The target is a DUF2914 domain-containing protein from Acidobacteriota.

Target sequence: MIASMRSRWVLAACLVPLSFPLSAEESPLKATEVEVCEEIVDRACQGASRSFGPDVELVTFLTRIEGATGEAYVTHVWTFEGREVRRVKLPVKTSTYRTWSSKRVKGAPGKWRVEVLDPLGRSLGLVDFVVEPPREGP

Starting nanobody, numbered sequentially along its chain: QVQLAESGGGLVQPGGSLRLSCSASGGIFRFFQMGWYRQAPGKQRELVASIDIGSGSDTNYADSVKGRFTISRDNVEKRVYLEMNNLKPEDTAVYYCNADDGDDEYWGQGTQVTVSS

A model of the two together, with the target as the first chain:
Amino acid sequence: MIASMRSRWVLAACLVPLSFPLSAEESPLKATEVEVCEEIVDRACQGASRSFGPDVELVTFLTRIEGATGEAYVTHVWTFEGREVRRVKLPVKTSTYRTWSSKRVKGAPGKWRVEVLDPLGRSLGLVDFVVEPPREGP
Amino acid sequence: QVQLAESGGGLVQPGGSLRLSCSASGGIFRFFQMGWYRQAPGKQRELVASIDIGSGSDTNYADSVKGRFTISRDNVEKRVYLEMNNLKPEDTAVYYCNADDGDDEYWGQGTQVTVSS
């Protein structure tokens, strides 16, 4: 952290890393995988799909995030029929590259989107998926 | 309504051990992502450990507790546990059980853990 901009004779500062105000231009995070699925097993999506049946209870969004240089986070934003319905902040540590969140979708057939954002709110990736309407029961 | 209740806190000497337990009622337990958080006076609440839905094969730990704390779940009894070994004064905090059911987040009332000689 440093700051640094003001009188030009400054110090030393170059210390410090200009990263001043500007987290906006300096986010290094990338999502190298984005998937939705029914379940995570051993840090991997099982039942990956873009269309889920009406009896599915939860859908899980798995994201593999690279580029963190210290403690960072991403945010998963879940949207149903164009409206945000859930937002989950997830830590990203240098020792952990995969992270996920889940959303209950049973009873909400229709068009869904889930998106992963960096700390500046920029999109790193998204998945659109559909939950099928219920069939008439037995 | 989901309800969480913690137990197992107390006063212990440095190097000692405690086991926290959290019982859950309501909802479908195997679909809860569960966790333990702690908050020391004057500090923000921080994640200690989390365990994923289902069998709980996927867990995460704060770096400060790795190797000393273990989270586990029992889906039959609807409980989550935190085994805490080699406790240090800096582990002193109120510990909260947390559940996330894919819609909402739920919290217990907290249980105090104090590590002091």

The structures and binding outcomes we will see are computer predictions, not measurements.

## Variant 1: F31Y and D103E

We begin with F31Y in the binder's CDR1 and D103E in CDR3, and predicted affinity decreases sharply. In the parent sequence, F31 rests against target E57 and L58, while D103 forms salt bridges with target K103 and R104. The replacements add only a hydroxyl and a methylene, yet the binder can no longer be placed reliably. We cannot tell which is responsible, and we keep neither.

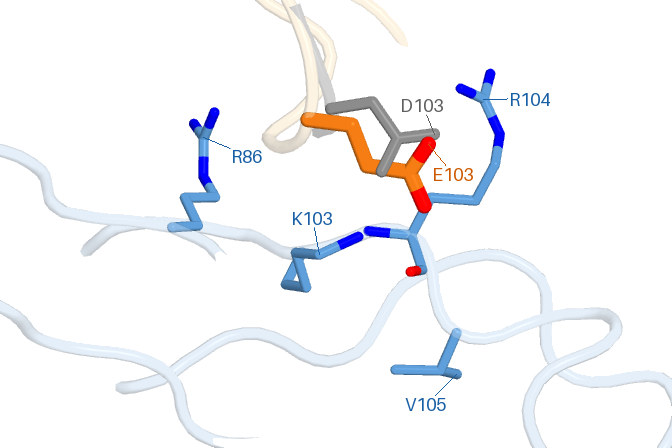
D103E is laid onto the parent's pose near target R86, K103, R104 and V105, with the old side chain gray, the new one orange and target residues blue. These views use one predicted model apiece and draw its polar contacts as dashes; only those that persist from model to model count as bonds in the text.

## Variant 2: F31S and D104E

Pairing F31S with D104E in CDR3 is strongly disfavored by the calculation. Serine removes the ring that lies against target E57 and L58, and glutamate lengthens a side chain that only grazes target R86. Lost packing is a plausible cause, but the replacements come together and leave no dependable pose to inspect.

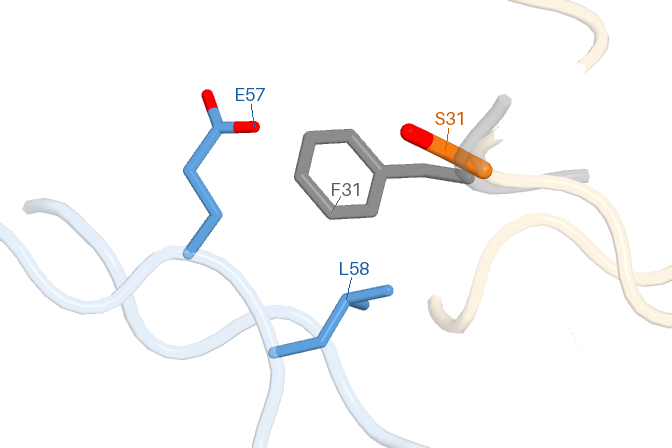
F31S is shown with target E57 and L58.

## Variant 3: F32Y and S55R

Now take F32Y in CDR1 with S55R in CDR2. Predicted affinity increases greatly. Neither old residue has a lasting contact with the target. The new Y32 sits against target L58 and S102 and hydrogen bonds to R86 and the S102 backbone, while R55 lies along target E39 and forms a salt bridge with it.

Nearby, binder F31 loses its packing, while binder R30 gains a salt bridge to target E57 and a backbone hydrogen bond to target R104, despite their shared positive charge. Both replacements may contribute, one through its hydroxyl and the other through reach and charge. This becomes the parent sequence.

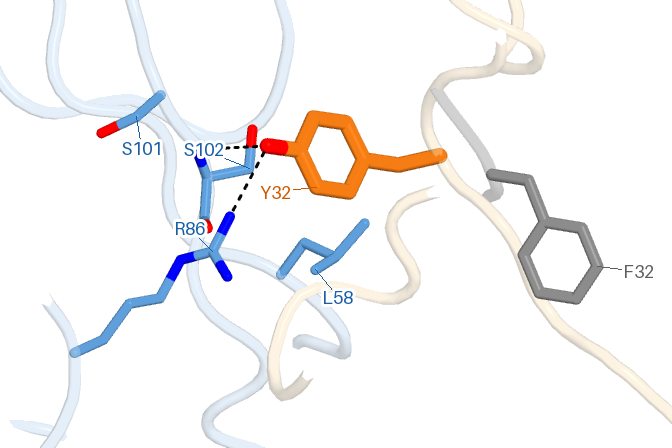
F32Y is shown with target L58, R86, S101 and S102.

## Variant 4: D58Y

The CDR2 replacement D58Y is predicted to be harmful. D58 nestles against target V41, D42 and W100 and hydrogen bonds to the backbone of D42 and R43. Tyrosine still touches W100 and bonds to R43, but gives up the V41 and D42 contacts. Hydrogen bonds from binder D52 to W100 and binder T59 to R43 also vanish. That network seems to be worth more than relief from the like charge of D42.

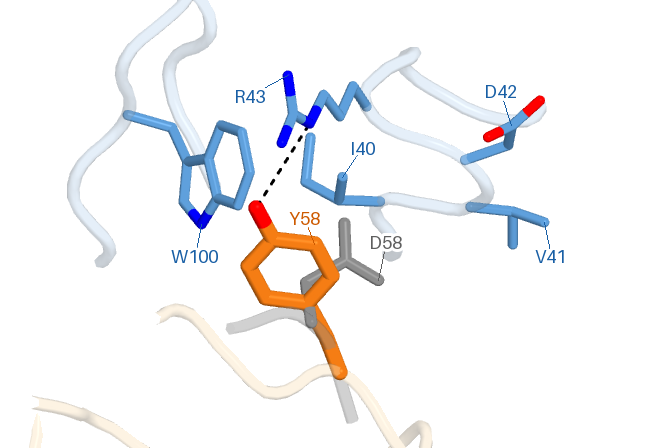
D58Y is shown with target I40, V41, D42, R43 and W100.

## Variant 5: T59Y

One position along, T59Y is expected to hurt badly. T59 uses its backbone to hydrogen bond to target R43, whereas Y59 merely brushes that residue. Binder R55 also loses its salt bridge to target E39, and binder D58 its bond to the backbone of target D42. The bulky ring may shift how the whole loop sits.

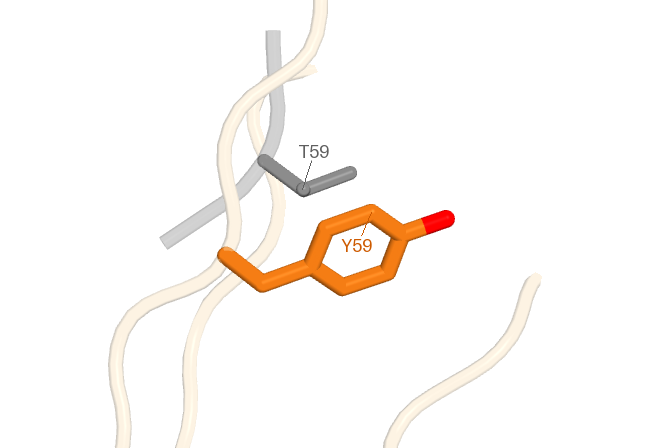
T59Y is shown, with no target residue close enough to draw.

## Variant 6: D103E

With D103E alone, predicted affinity decreases steeply. The parent's aspartate pairs with target K103 and leans on R104, and with glutamate no trustworthy pose emerges. Since the charge is unchanged, we can infer that side-chain length matters here. This replacement could also have been enough to account for variant 1.

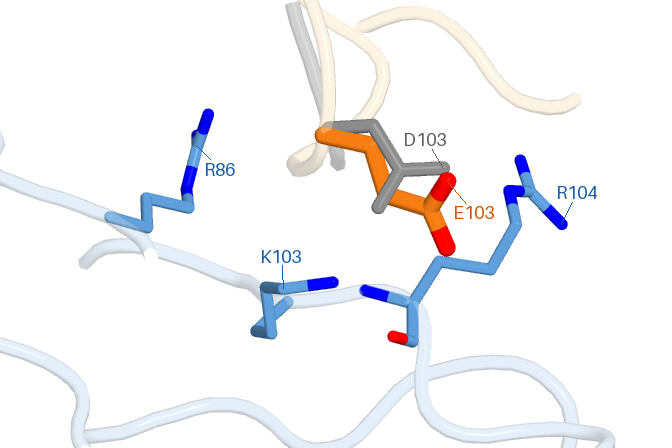
D103E is laid onto the parent's pose beside target R86, K103 and R104.

## Variant 7: D100E

The calculation strongly disfavors D100E, another CDR3 replacement. D100 makes a salt bridge with target R86. Glutamate could do so in principle, but the variant has no convincing placement on the target. Perhaps the extra methylene carries the charge beyond the spot where it pairs well.

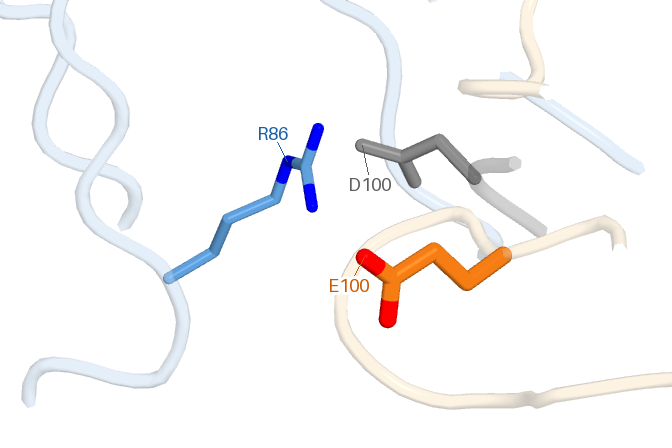
D100E is shown with target R86.

## Variant 8: D58N and D101L

Together, D58N in CDR2 and D101L in CDR3 are predicted to be very harmful. Asparagine takes the charge from a residue that bonds to the target backbone at D42 and R43. Leucine puts a greasy side chain where D101 makes a backbone hydrogen bond to the positively charged target R104. Either change could matter, and the resulting pose is too uncertain to separate them.

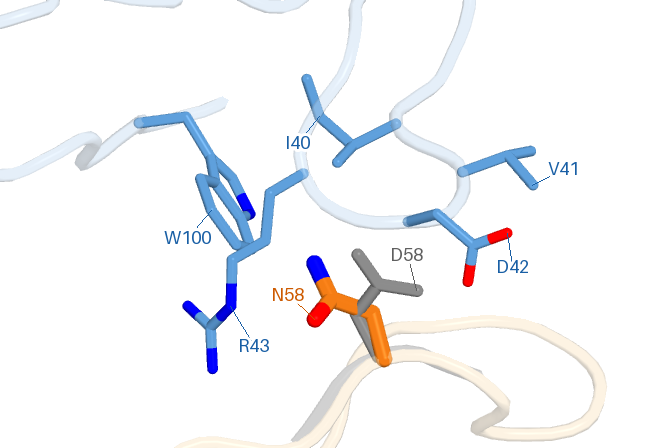
D58N is laid onto the parent's pose among target I40, V41, D42, R43 and W100.

## Variant 9: Y32F and D101E

Next come Y32F and D101E, which are expected to hurt a great deal. Phenylalanine lacks the hydroxyl that lets Y32 bond to target R86 and the S102 backbone. Glutamate lengthens residue 101, whose backbone bonds to target R104 in the parent. Two loops change at once and the new contacts cannot be read reliably, so we cannot divide the blame.

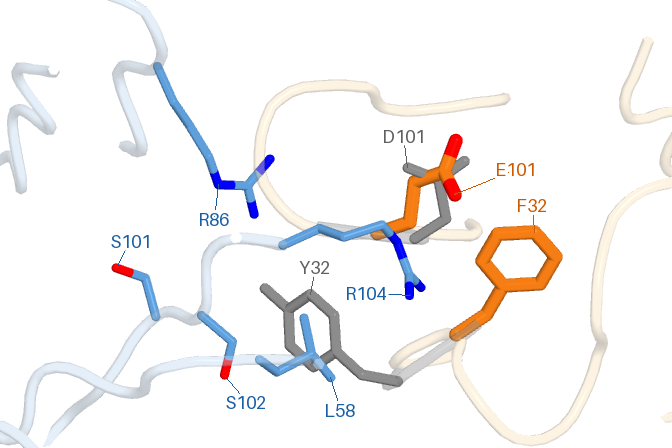
Y32F and D101E are laid onto the parent's pose with target L58, R86, S101, S102 and R104.

## Variant 10: R30I and G102I

Two isoleucines, R30I in CDR1 and G102I in CDR3, bring a large decrease in predicted affinity. Isoleucine cannot reproduce the salt bridge from R30 to target E57. G102 bonds backbone to backbone with target R104, a close approach that a branched side chain might obstruct. Both explanations are tentative, as the variant yields no credible pose.

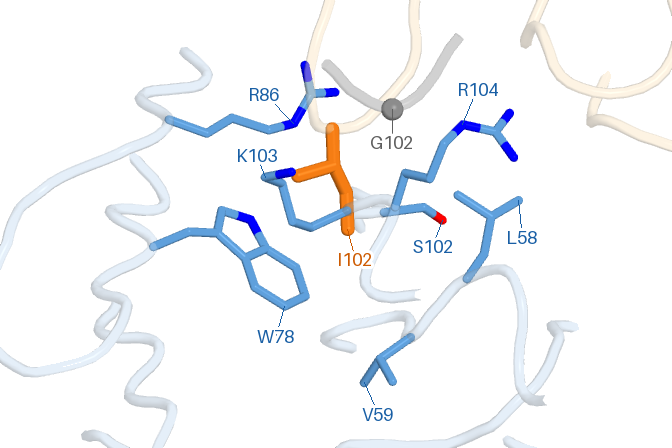
G102I is laid onto the parent's pose near target residues including L58, R86, S102, K103 and R104.

## Variant 11: D52L and G54F

The CDR2 pair D52L and G54F is disfavored by the calculation. D52 touches target W100 and hydrogen bonds to it, whereas L52 here only skims I40 and W100. F54 just reaches target E57 and L58, where glycine had no stable contact. Binder Q33 gains a hydrogen bond to W100, but binder R30 loses its salt bridge to E57 and its packing against target R104. The new contacts apparently fail to repay those losses.

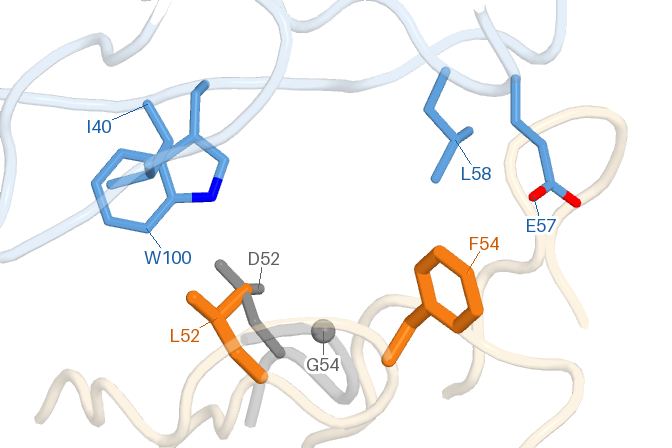
D52L and G54F are shown with target I40, E57, L58 and W100.

## Variant 12: R55Y and D103P

Combining R55Y with D103P is predicted to be severely harmful. Each removes a charge used in a salt bridge, R55 with target E39 and D103 with target K103. Proline also restricts the CDR3 backbone. Any of these effects might explain why the binder finds no well-defined position.

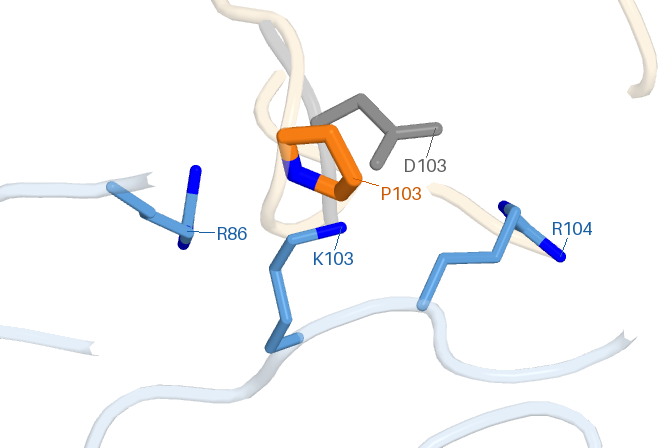
D103P is laid onto the parent's pose beside target R86, K103 and R104.

## Variant 13: D52L

On its own, D52L is predicted to be helpful. Leucine gives up the hydrogen bond to target W100 but settles against both W100 and I40, so this nonpolar patch seems to suit a hydrocarbon side chain better than a carboxylate. The gain comes even though binder Y32 loses its hydrogen bond to target R86.

Looking back, the setback in variant 11 points to G54F, at least alongside L52. The parent sequence now carries F32Y, D52L and S55R.

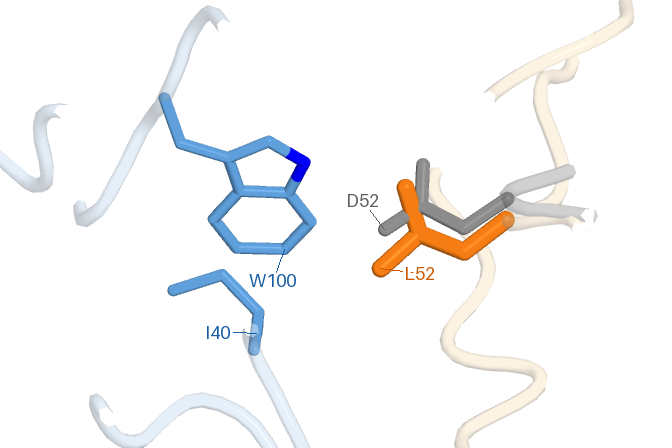
D52L is shown with target I40 and W100.

## Variant 14: F29S and E105Q

With F29S in CDR1 and E105Q in CDR3, predicted affinity is essentially unchanged. Residue 29 has no persistent target contact in either form. E105 grazes target R86, and Q105 grazes R86 and V88. Both positions appear peripheral, and we keep the parent sequence.

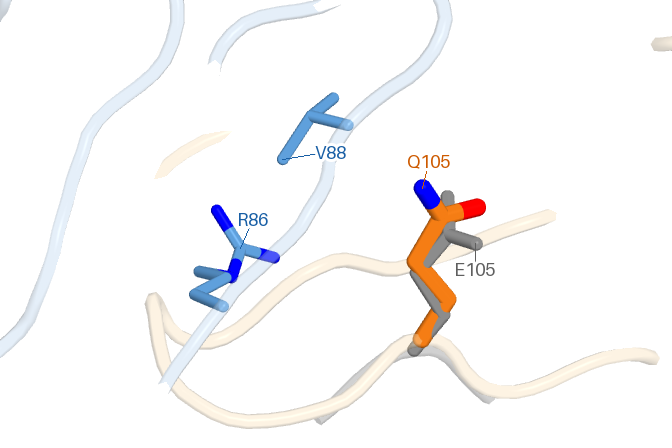
E105Q is shown with target R86 and V88.

## Variant 15: Y32F

Here Y32F is the only replacement, and predicted affinity decreases. The ring still lies against target L58 and S102, but the hydrogen bond to the S102 backbone is gone. In the binder's framework, L47 loses contact with target P91, and E46 no longer sits near the like charge of target E71. This comparison isolates the tyrosine hydroxyl, whose value probably comes from that backbone bond.

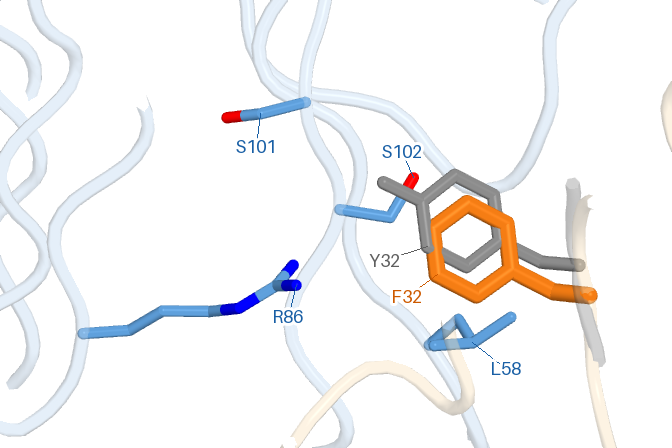
Y32F is shown with target L58, R86, S101 and S102.

## Variant 16: D104S

In CDR3, D104S is predicted to be harmless, though it brings no clear gain. Aspartate and serine both make only glancing contact with target R86, which suggests that this charge does little at the interface. The parent sequence stays.

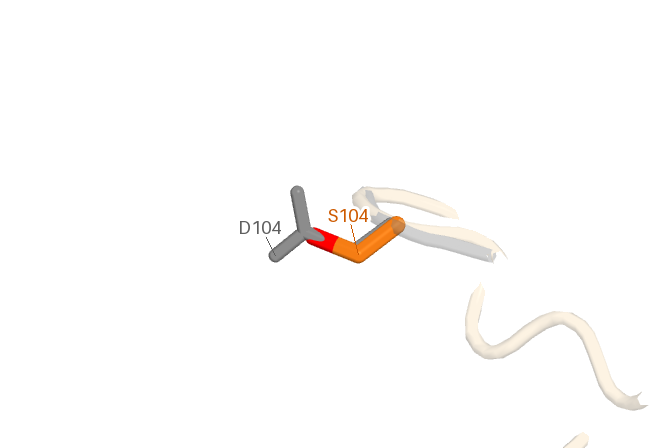
D104S is shown, with no target residue near enough to draw.

## Variant 17: Y32D and G56S

Y32D in CDR1 with G56S in CDR2 is heavily disfavored by the calculation. D32 still touches target L58 and hydrogen bonds to S102, but no longer packs against that serine. G56 lightly contacts target E39, I40 and V41, and S56 adds a hydrogen bond to the I40 backbone. Meanwhile, binder D58 loses contact with target W100. Losing the aromatic ring is a likely cost, although G56S may share responsibility.

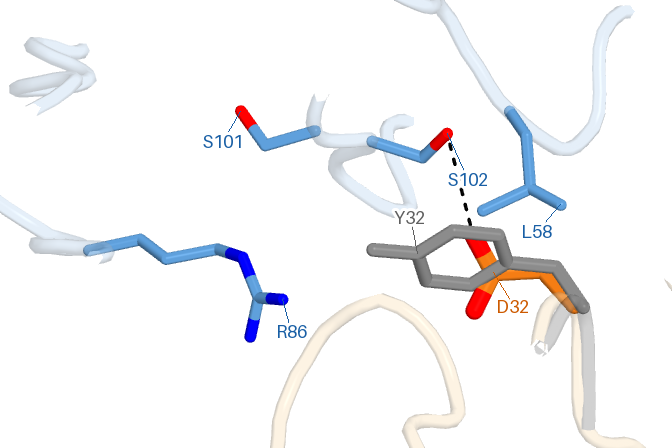
Y32D is shown with target L58, R86, S101 and S102.

## Variant 18: I28G and D104S

I28G in CDR1 together with D104S leaves predicted affinity about where it was. Neither isoleucine nor glycine at 28 engages the target steadily, and residue 104 stays at the fringe of target R86. Neither replacement is carried forward.

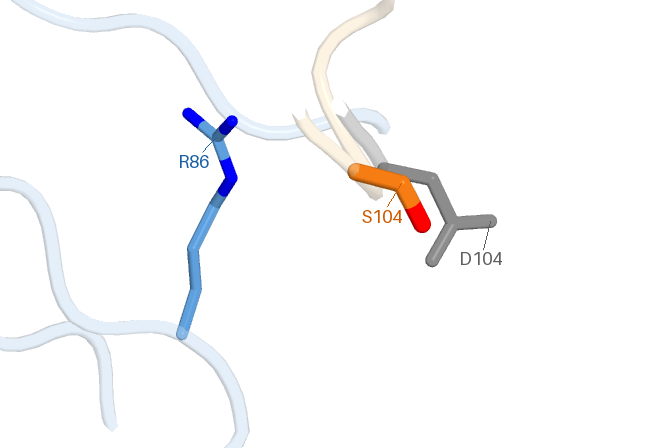
D104S is shown with target R86.

## What this target wants from a binder

The best design overall is variant 13, with F32Y, D52L and S55R. It has a confidently modelled interface and is predicted to bind far better than the starting nanobody.

Its sequence: QVQLAESGGGLVQPGGSLRLSCSASGGIFRFYQMGWYRQAPGKQRELVASILIGRGSDTNYADSVKGRFTISRDNVEKRVYLEMNNLKPEDTAVYYCNADDGDDEYWGQGTQVTVSS

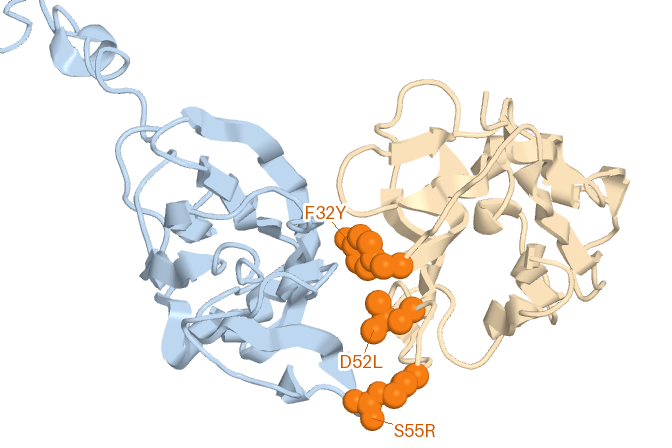
The whole final complex is shown with the target pale blue, the binder pale orange and the side chains of F32Y, D52L and S55R as orange spheres.

In CDR1, the predictions favor tyrosine at 32, with a ring for target L58 and S102 and a hydroxyl for the S102 backbone. Binder R30 supplies a positive charge for target E57.

In CDR2, they favor nonpolar leucine at 52 against target I40 and W100, and compact D58 and T59 along target D42 and R43. Arginine at 55 complements target E39, although its contribution is never tested alone. The framework adds contacts that no variant probes directly: L47 with target P91, N60 with R43, and Y61 and D63 with K93.

In CDR3, they favor keeping D100, D101, G102 and D103 against the target's basic R86, K103 and R104. The evidence is clearest at 100 and 103, where even glutamate is strongly disfavored.

The calculations argue against lengthening those two acids, removing the hydroxyl at 32, or putting aromatic bulk at 54, 58 or 59. Positions 28, 29, 104 and 105 tolerate the replacements tried, with no clear predicted benefit.